The target was an SprT-like domain-containing protein from a Candidatus Bathyarchaeota archaeon. Its binding site combined the exposed edge of a β-hairpin with neighboring helices and loops that presented aromatic and positively charged side chains.

Target sequence: MRLENKTSIPISLEDLLDREYWIVERNALIRSKVKVYLDRLTGWKIAIRWKNGKRPFSGFCNPSKKLIAISVNPKNTYPLTCRFTVGAKKDPDGYKYDFETVTFNDAKDLVRFIFLHEFSHLLDYCRGLKMSFKQCKANRFAFANFK

Starting design, an 82-residue minibinder: QRLDMSNLELARFLRANGALYAIPQPDGVTYVKFNPEAPSLNDPEVRIAYDQFRAAYDRAGPDGESSSILIRVFGFDDFFDQ

Computed backbone of the complex, before any changes:
Amino acid sequence: MRLENKTSIPISLEDLLDREYWIVERNALIRSKVKVYLDRLTGWKIAIRWKNGKRPFSGFCNPSKKLIAISVNPKNTYPLTCRFTVGAKKDPDGYKYDFETVTFNDAKDLVRFIFLHEFSHLLDYCRGLKMSFKQCKANRFAFANFK
Amino acid sequence: QRLDMSNLELARFLRANGALYAIPQPDGVTYVKFNPEAPSLNDPEVRIAYDQFRAAYDRAGPDGESSSILIRVFGFDDFFDQ
């Protein structure tokens, strides 16, 4: 896996990648560690770039291109507080969604969190799992591994 | 009858017609609910969409496709792309 950083954010591949990650079980306090073998990530690229517009960031994982792309708005002010969905409980009449809040002290912290979210999708892809429509899972993964 | 619409398109249509809505809670939880009493359900197209999406919802698990669709429709995590 290689890093293409077109920004001034001081971040390296070692800042983004670990050898082990926490997986948080659905509706459980139990955490499991999984090992990631870097040779399984051959041909993947992490692209970090600036973006325009009103949104503070964007991110995606595209397995067809072996690409995780992370865009950061250079106009962001830090600390930056964001809220993400981390759980859903289904009942007969709808979903109850739980949220968690995180404050990013700088752009490096923001990029690290976005990467963890998109890396959760990459791991699902590598495991032969469906990647789409798994935002809560990706956010839980990001929270479990961000700190 | 069935509409030629994806589940994402159905959910957006139902939200626009008041047949799906979000209720913020004081503890930060948000409840996204079906509104079976929505006046728009008098329109046959809205009723068909409601029944079609409801069937998909009833089959889905708690973190299945319909859960993620509603996150996207209500804009809870607007910043991430699929």

All the complexes were computer models, and the binding outcomes were predictions drawn from them rather than measurements.

In the starting design, the binder's second strand paired with the hairpin edge, with Thr30, Val32 and Phe34 making backbone hydrogen bonds to target Tyr97, Tyr95 and Asp93, respectively. The binder's second helix met the hairpin near its tip, and the following loop reached target Arg26 and Arg140. Its third helix lay between the hairpin and target Phe133, while its C-terminal tail ran past target Thr85 toward Arg55 and Phe57. Each variant was made from, and compared with, the running best, which was initially this design.

With I69V and D77K together, the binder was predicted to end up binding far worse. Binder Ile69, in the third helix, had rested against target Phe133, and Asp77, in the tail, had hydrogen-bonded to target Thr85 and Asn139. The variant could not be placed reliably on the target, so its new contacts were unknown. A lysine side chain cannot accept hydrogen bonds as aspartate does, and valine has less reach than isoleucine, so either replacement could have contributed.

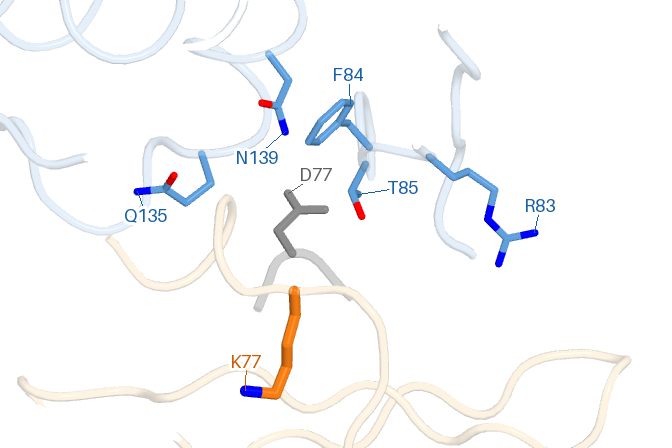
D77K is shown near target Thr85, Gln135 and Asn139, with the old side chain in gray, the new one in orange and target residues in blue. In every panel, a dashed line is a polar contact in that particular model; a bond that most other predictions lack is treated as absent in the text.

The variant carrying S67L and D81Y showed essentially unchanged predicted binding. In the binder's third helix, Leu67 kept the serine's packing against target Tyr95 and also reached Ala88, Lys89 and Lys90, but lost a backbone hydrogen bond to Tyr95. In the tail, Tyr81 lay against target Arg55, whereas Asp81 had bonded to the backbone of target Gly59. Added packing may have offset the lost bonds, and neither replacement was kept.

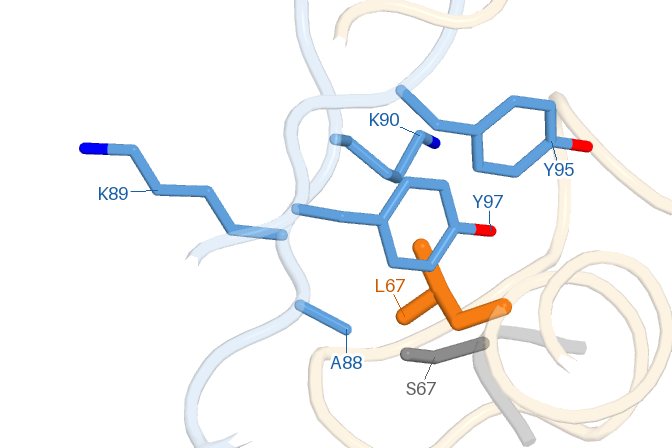
S67L is shown with target Ala88, Lys89, Lys90, Tyr95 and Tyr97.

For the S68D variant, the computed strength of binding grew. Ser68, in the binder's third helix, had touched target Phe133 and hydrogen-bonded to the backbone of Phe133 and Lys134. Aspartate bonded instead to the backbone of target Lys134 and Gln135, and packed against both Phe133 and Gln135. A carboxylate can accept hydrogen bonds from successive backbone NH groups, which probably suited this stretch where a target loop entered a helix. This variant became the running best.

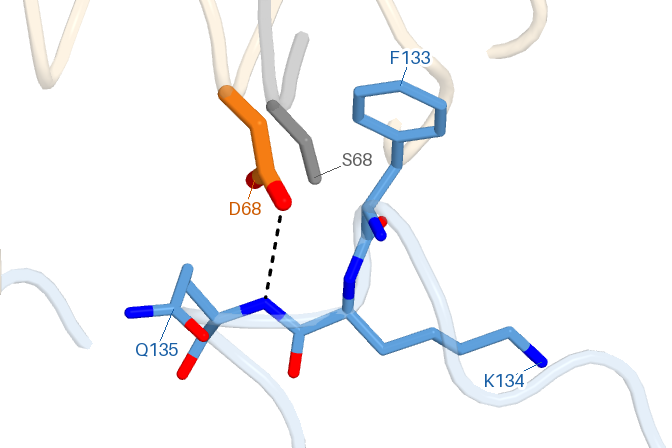
S68D is shown beside target Phe133, Lys134 and Gln135.

The predicted effect of F80S on binding was negligible. Binder Phe80 had sat among target Phe57, Phe84, Ile114 and His117 in the starting model, but in the running best it only grazed target Arg55. Serine found no consistent partner. The ring apparently had no settled role in this part of the tail, and the running best stayed as it was.

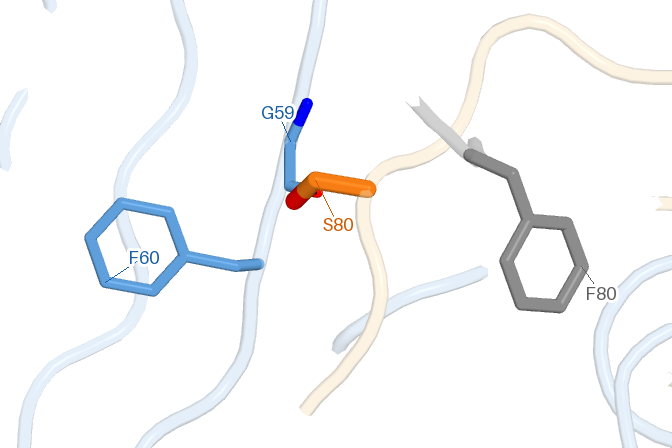
F80S is shown near target Gly59 and Phe60, with the old binder superimposed on the new pose.

Modeled binding with V32K worsened sharply. Binder Val32 had sat in the middle of the paired strand, sharing backbone hydrogen bonding with target Tyr95 and resting its side chain on Tyr97. The lysine variant gave no trustworthy arrangement of the complex. Valine is compact, β-branched and well suited to strands, so a long, charged side chain plausibly disturbed both the pairing and the nonpolar packing around it.

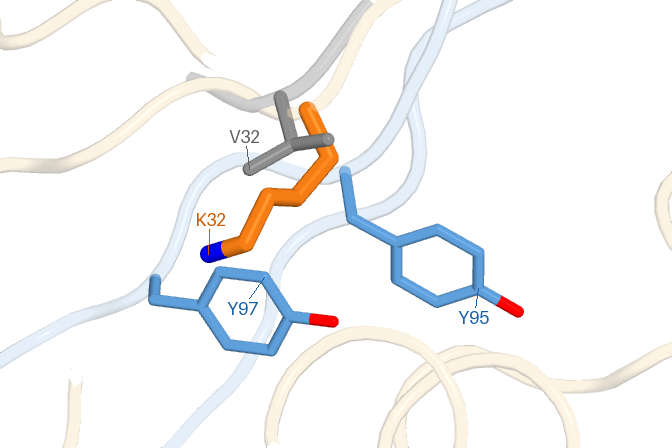
V32K is shown with target Tyr95 and Tyr97.

Against the running best, G28S with D77E was predicted to leave binding about the same. In the binder's second strand, Ser28 gained packing and a backbone hydrogen bond with target Phe99, which glycine had only brushed. In the tail, Glu77 reproduced the aspartate's contacts with target Phe84, Thr85 and Asn139, suggesting that either acid could serve there. The added strand contact brought no evident benefit, and the pair was not carried forward.

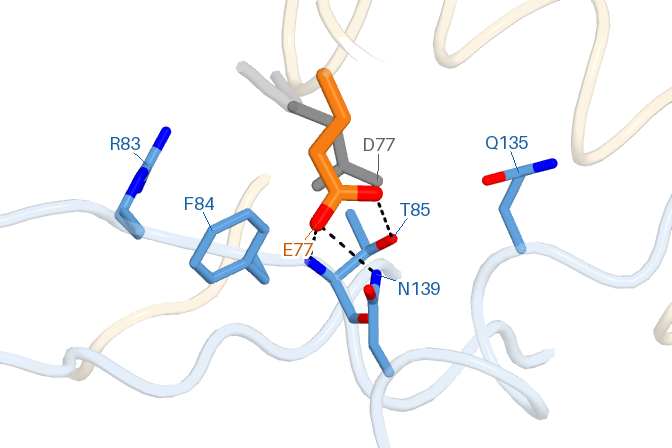
D77E is shown among target Arg83, Phe84, Thr85, Gln135 and Asn139.

As for D63E, the binder ended up with far better predicted binding. In the running best, Asp63, in the loop between the second and third helices, had formed a salt bridge with target Arg26. Glutamate formed one with target Arg140 instead, hydrogen-bonded to the backbone of Ala88, and packed against Arg26, Ala88 and Cys136. The extra methylene seemed to let the carboxylate reach both a positive charge and a backbone partner while the rest of the side chain lay against the target. D63E joined S68D in the running best.

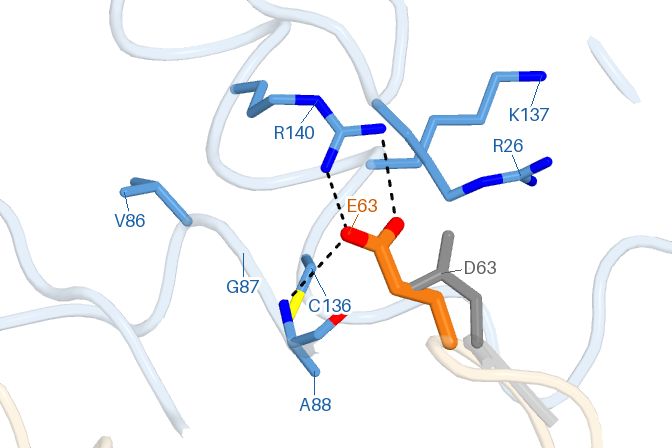
D63E is shown with target residues including Arg26, Ala88, Cys136 and Arg140.

The V29T variant showed little change in computed binding. Val29, on the binder's paired strand, had leaned on target Lys96, and threonine kept that contact while adding target Asp98. Elsewhere, binder Asp27 gained a salt bridge with target Lys96, and a backbone hydrogen bond to target Tyr95 shifted from binder Ser67 to Gly61. Threonine has nearly the shape of valine, which may explain the even result. The running best retained valine.

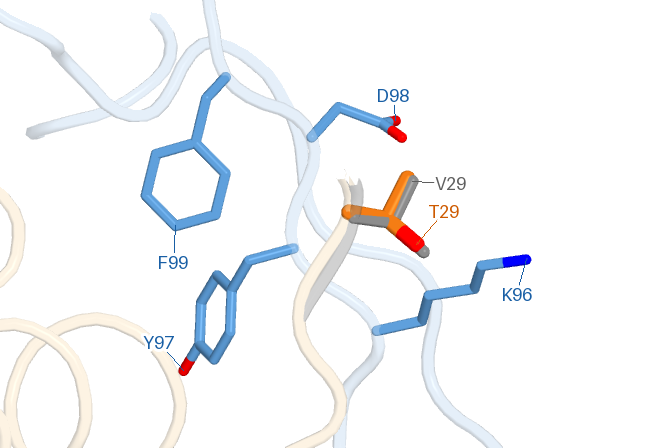
V29T is shown alongside target Lys96, Tyr97, Asp98 and Phe99.

For the F76Y variant, the expected strength of binding shrank. Phe76, in the binder's tail, had nestled against target Thr85, Tyr97 and Phe99. Tyrosine left that patch for target Arg83, making packing contact and a backbone hydrogen bond there. The largely nonpolar patch probably accommodated the added hydroxyl poorly, and new contacts from binder Tyr31 to target Asp91 and Gly94 did not make up the difference.

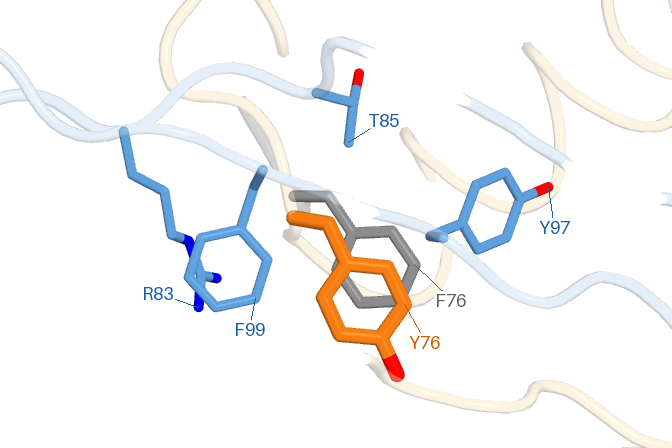
F76Y is shown with target Arg83, Thr85, Tyr97 and Phe99.

Predicted binding with E63L worsened greatly. Leucine in the binder's loop still packed against target Arg26 and Ala88, but it lost the salt bridge to Arg140, the hydrogen bond to the Ala88 backbone and the contact with Cys136. Taken with the aspartate result, this suggested that the position needed both a carboxylate and enough length to deliver it, and that nonpolar bulk was no substitute.

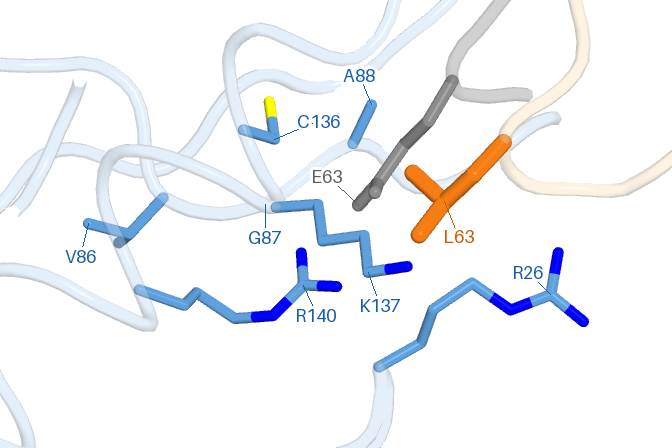
E63L is shown with target residues including Arg26, Ala88, Cys136 and Arg140.

With F80E, modeled binding held. Glutamate in the binder's tail lay against target Arg55, as phenylalanine had in the running best, without forming a salt bridge. Nearby, binder Asp78 traded its contact with target Phe57 for contacts with Cys82 and Arg83. Tolerance of an acid as well as serine was consistent with an adaptable tail that depended little on this side chain. The replacement was not kept.

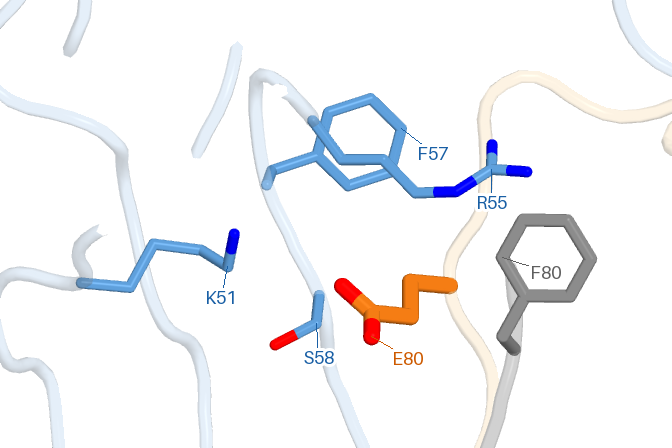
F80E is shown near target Lys51, Arg55, Phe57 and Ser58.

Against the running best, V32H was predicted to make a far poorer binder. No dependable pose emerged to show what became of the valine's backbone pairing with target Tyr95 or its packing against Tyr97. Like lysine, histidine is larger and more polar than valine and lacks its β-branch, so size, polarity or strand preference could have been responsible.

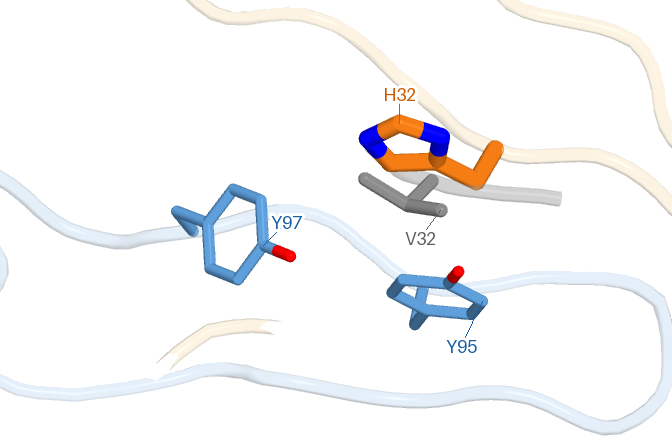
V32H is shown with target Tyr95 and Tyr97.

With R54M and P62E, the binder was expected to bind about as well as before. Arg54, in its second helix, had hydrogen-bonded to the backbone of target Pro92, whereas methionine made no lasting contact. In the binder's loop, Pro62 had only skimmed the target, while Glu62 formed a salt bridge with target Arg26, packed against Lys89 and Lys90, and bonded to the Lys90 backbone. A loss and a gain may have canceled, or both may have been minor. Neither replacement was carried forward.

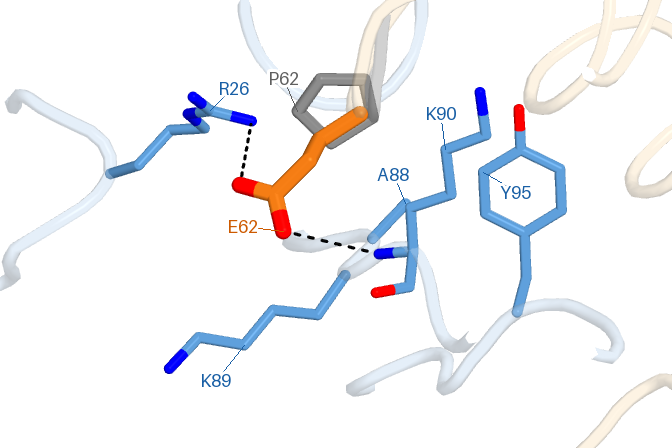
P62E is shown with target Arg26, Ala88, Lys89, Lys90 and Tyr95.

The V32F variant showed much poorer predicted binding. Phenylalanine preserved the binder strand's backbone bond to target Tyr95 and packed against both Tyr95 and Tyr97. However, binder Glu63 lost its hold on target Ala88, and binder Ser66 lost its hydrogen bond to target Tyr95, as though the ring had nudged neighboring parts of the interface apart. Since charged, polar and nonpolar replacements all fared badly, valine's small, branched shape seemed to matter beyond its hydrophobicity.

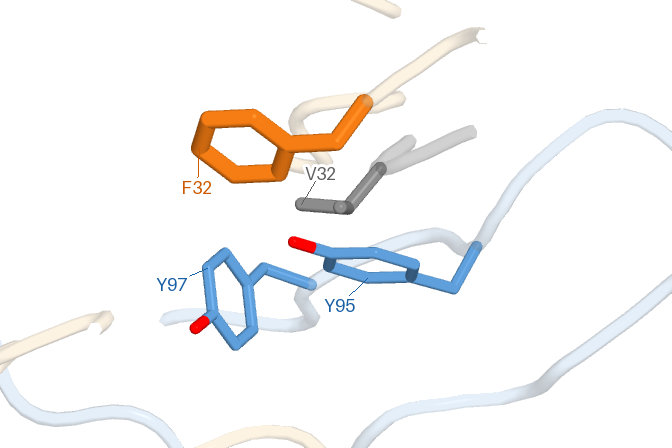
V32F is shown with target Tyr95 and Tyr97.

For the variant combining V29T and F76L, the computed strength of binding grew. Binder Thr29 touched target Tyr97 and Asp98 in addition to the valine's partner, Lys96. Binder Leu76 gave up the phenylalanine's contact with target Thr85 but stayed against Tyr97 and Phe99, and its backbone gained a hydrogen bond to target Arg83. The smaller nonpolar side chain may have allowed that bond without leaving the aromatic patch, as tyrosine had done. V29T alone had been neutral, which pointed to F76L, although the two could have acted together. Both entered the running best.

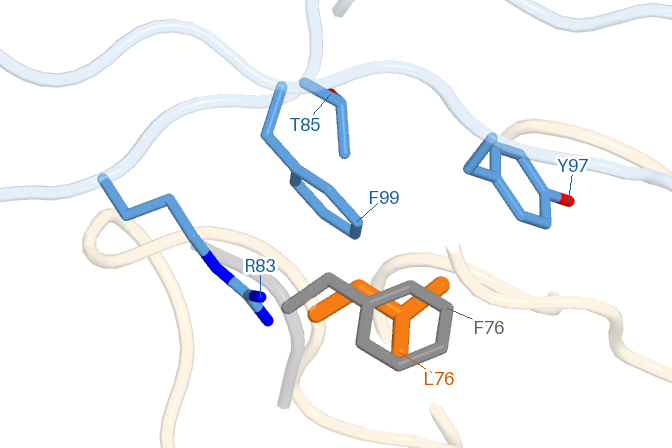
F76L is shown with target Arg83, Thr85, Tyr97 and Phe99.

The predicted effect of Y57F with F80Y on binding was neutral. In the binder's second helix, Phe57 lost the tyrosine hydroxyl's bonds to the backbone of target Asp91 and Gly94, but still packed against Lys90, Gly94 and Tyr95 and added Pro92. In the tail, Tyr80 kept the phenylalanine's contact with target Gln135 and added a hydrogen bond to it. The hydroxyl at binder position 57 may have been dispensable, though compensation from the tail could not be excluded. The pair was not kept.

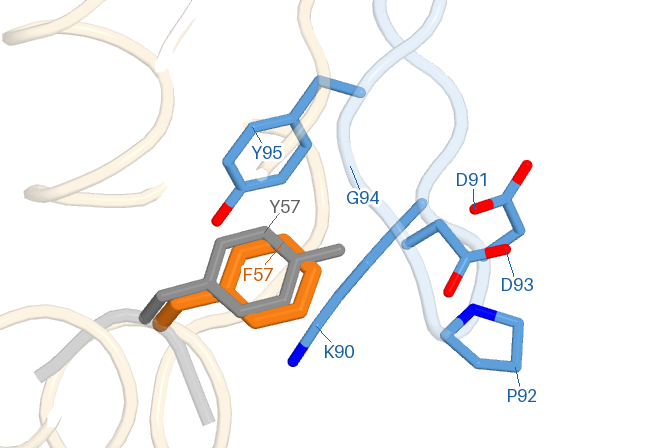
Y57F is shown beside the target segment from Lys90 to Tyr95.

The best design overall carried V29T, D63E, S68D and F76L. It was predicted to bind far better than the starting design, and its interface was modeled with confidence.

Final sequence: QRLDMSNLELARFLRANGALYAIPQPDGTTYVKFNPEAPSLNDPEVRIAYDQFRAAYDRAGPEGESSDILIRVFGLDDFFDQ

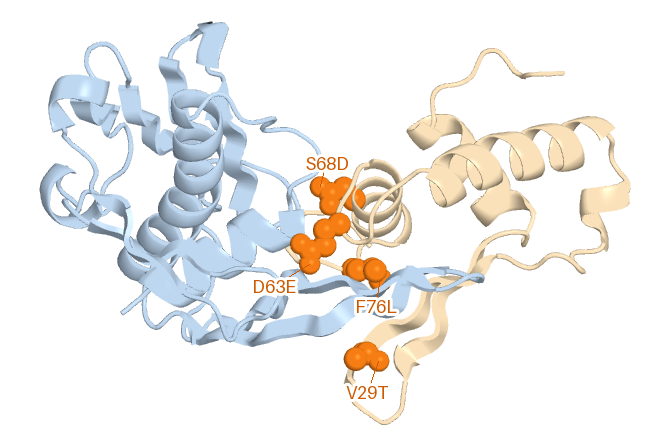
The whole final complex is shown with the target in pale blue, the binder in pale orange and the side chains that differ from the start as orange spheres.

Overall, the predictions favored a binder that paired a strand with the target's hairpin edge at Tyr95 and Tyr97 and placed acidic side chains against nearby charged and backbone groups. On the binder, that meant a compact valine at position 32, a glutamate at 63 long enough to reach target Arg140 and the Ala88 backbone, and an aspartate at 68 facing the backbone of target Lys134 and Gln135. Binder position 76 did best with a nonpolar side chain against target Tyr97 and Phe99, specifically leucine in company with binder Thr29. Either acid at binder position 77 maintained the bonds to target Thr85 and Asn139, while position 80 tolerated widely different side chains. The predictions disfavored larger residues at 32, a shorter or nonpolar residue at 63, tyrosine at 76, and the combination of lysine at 77 with valine at 69.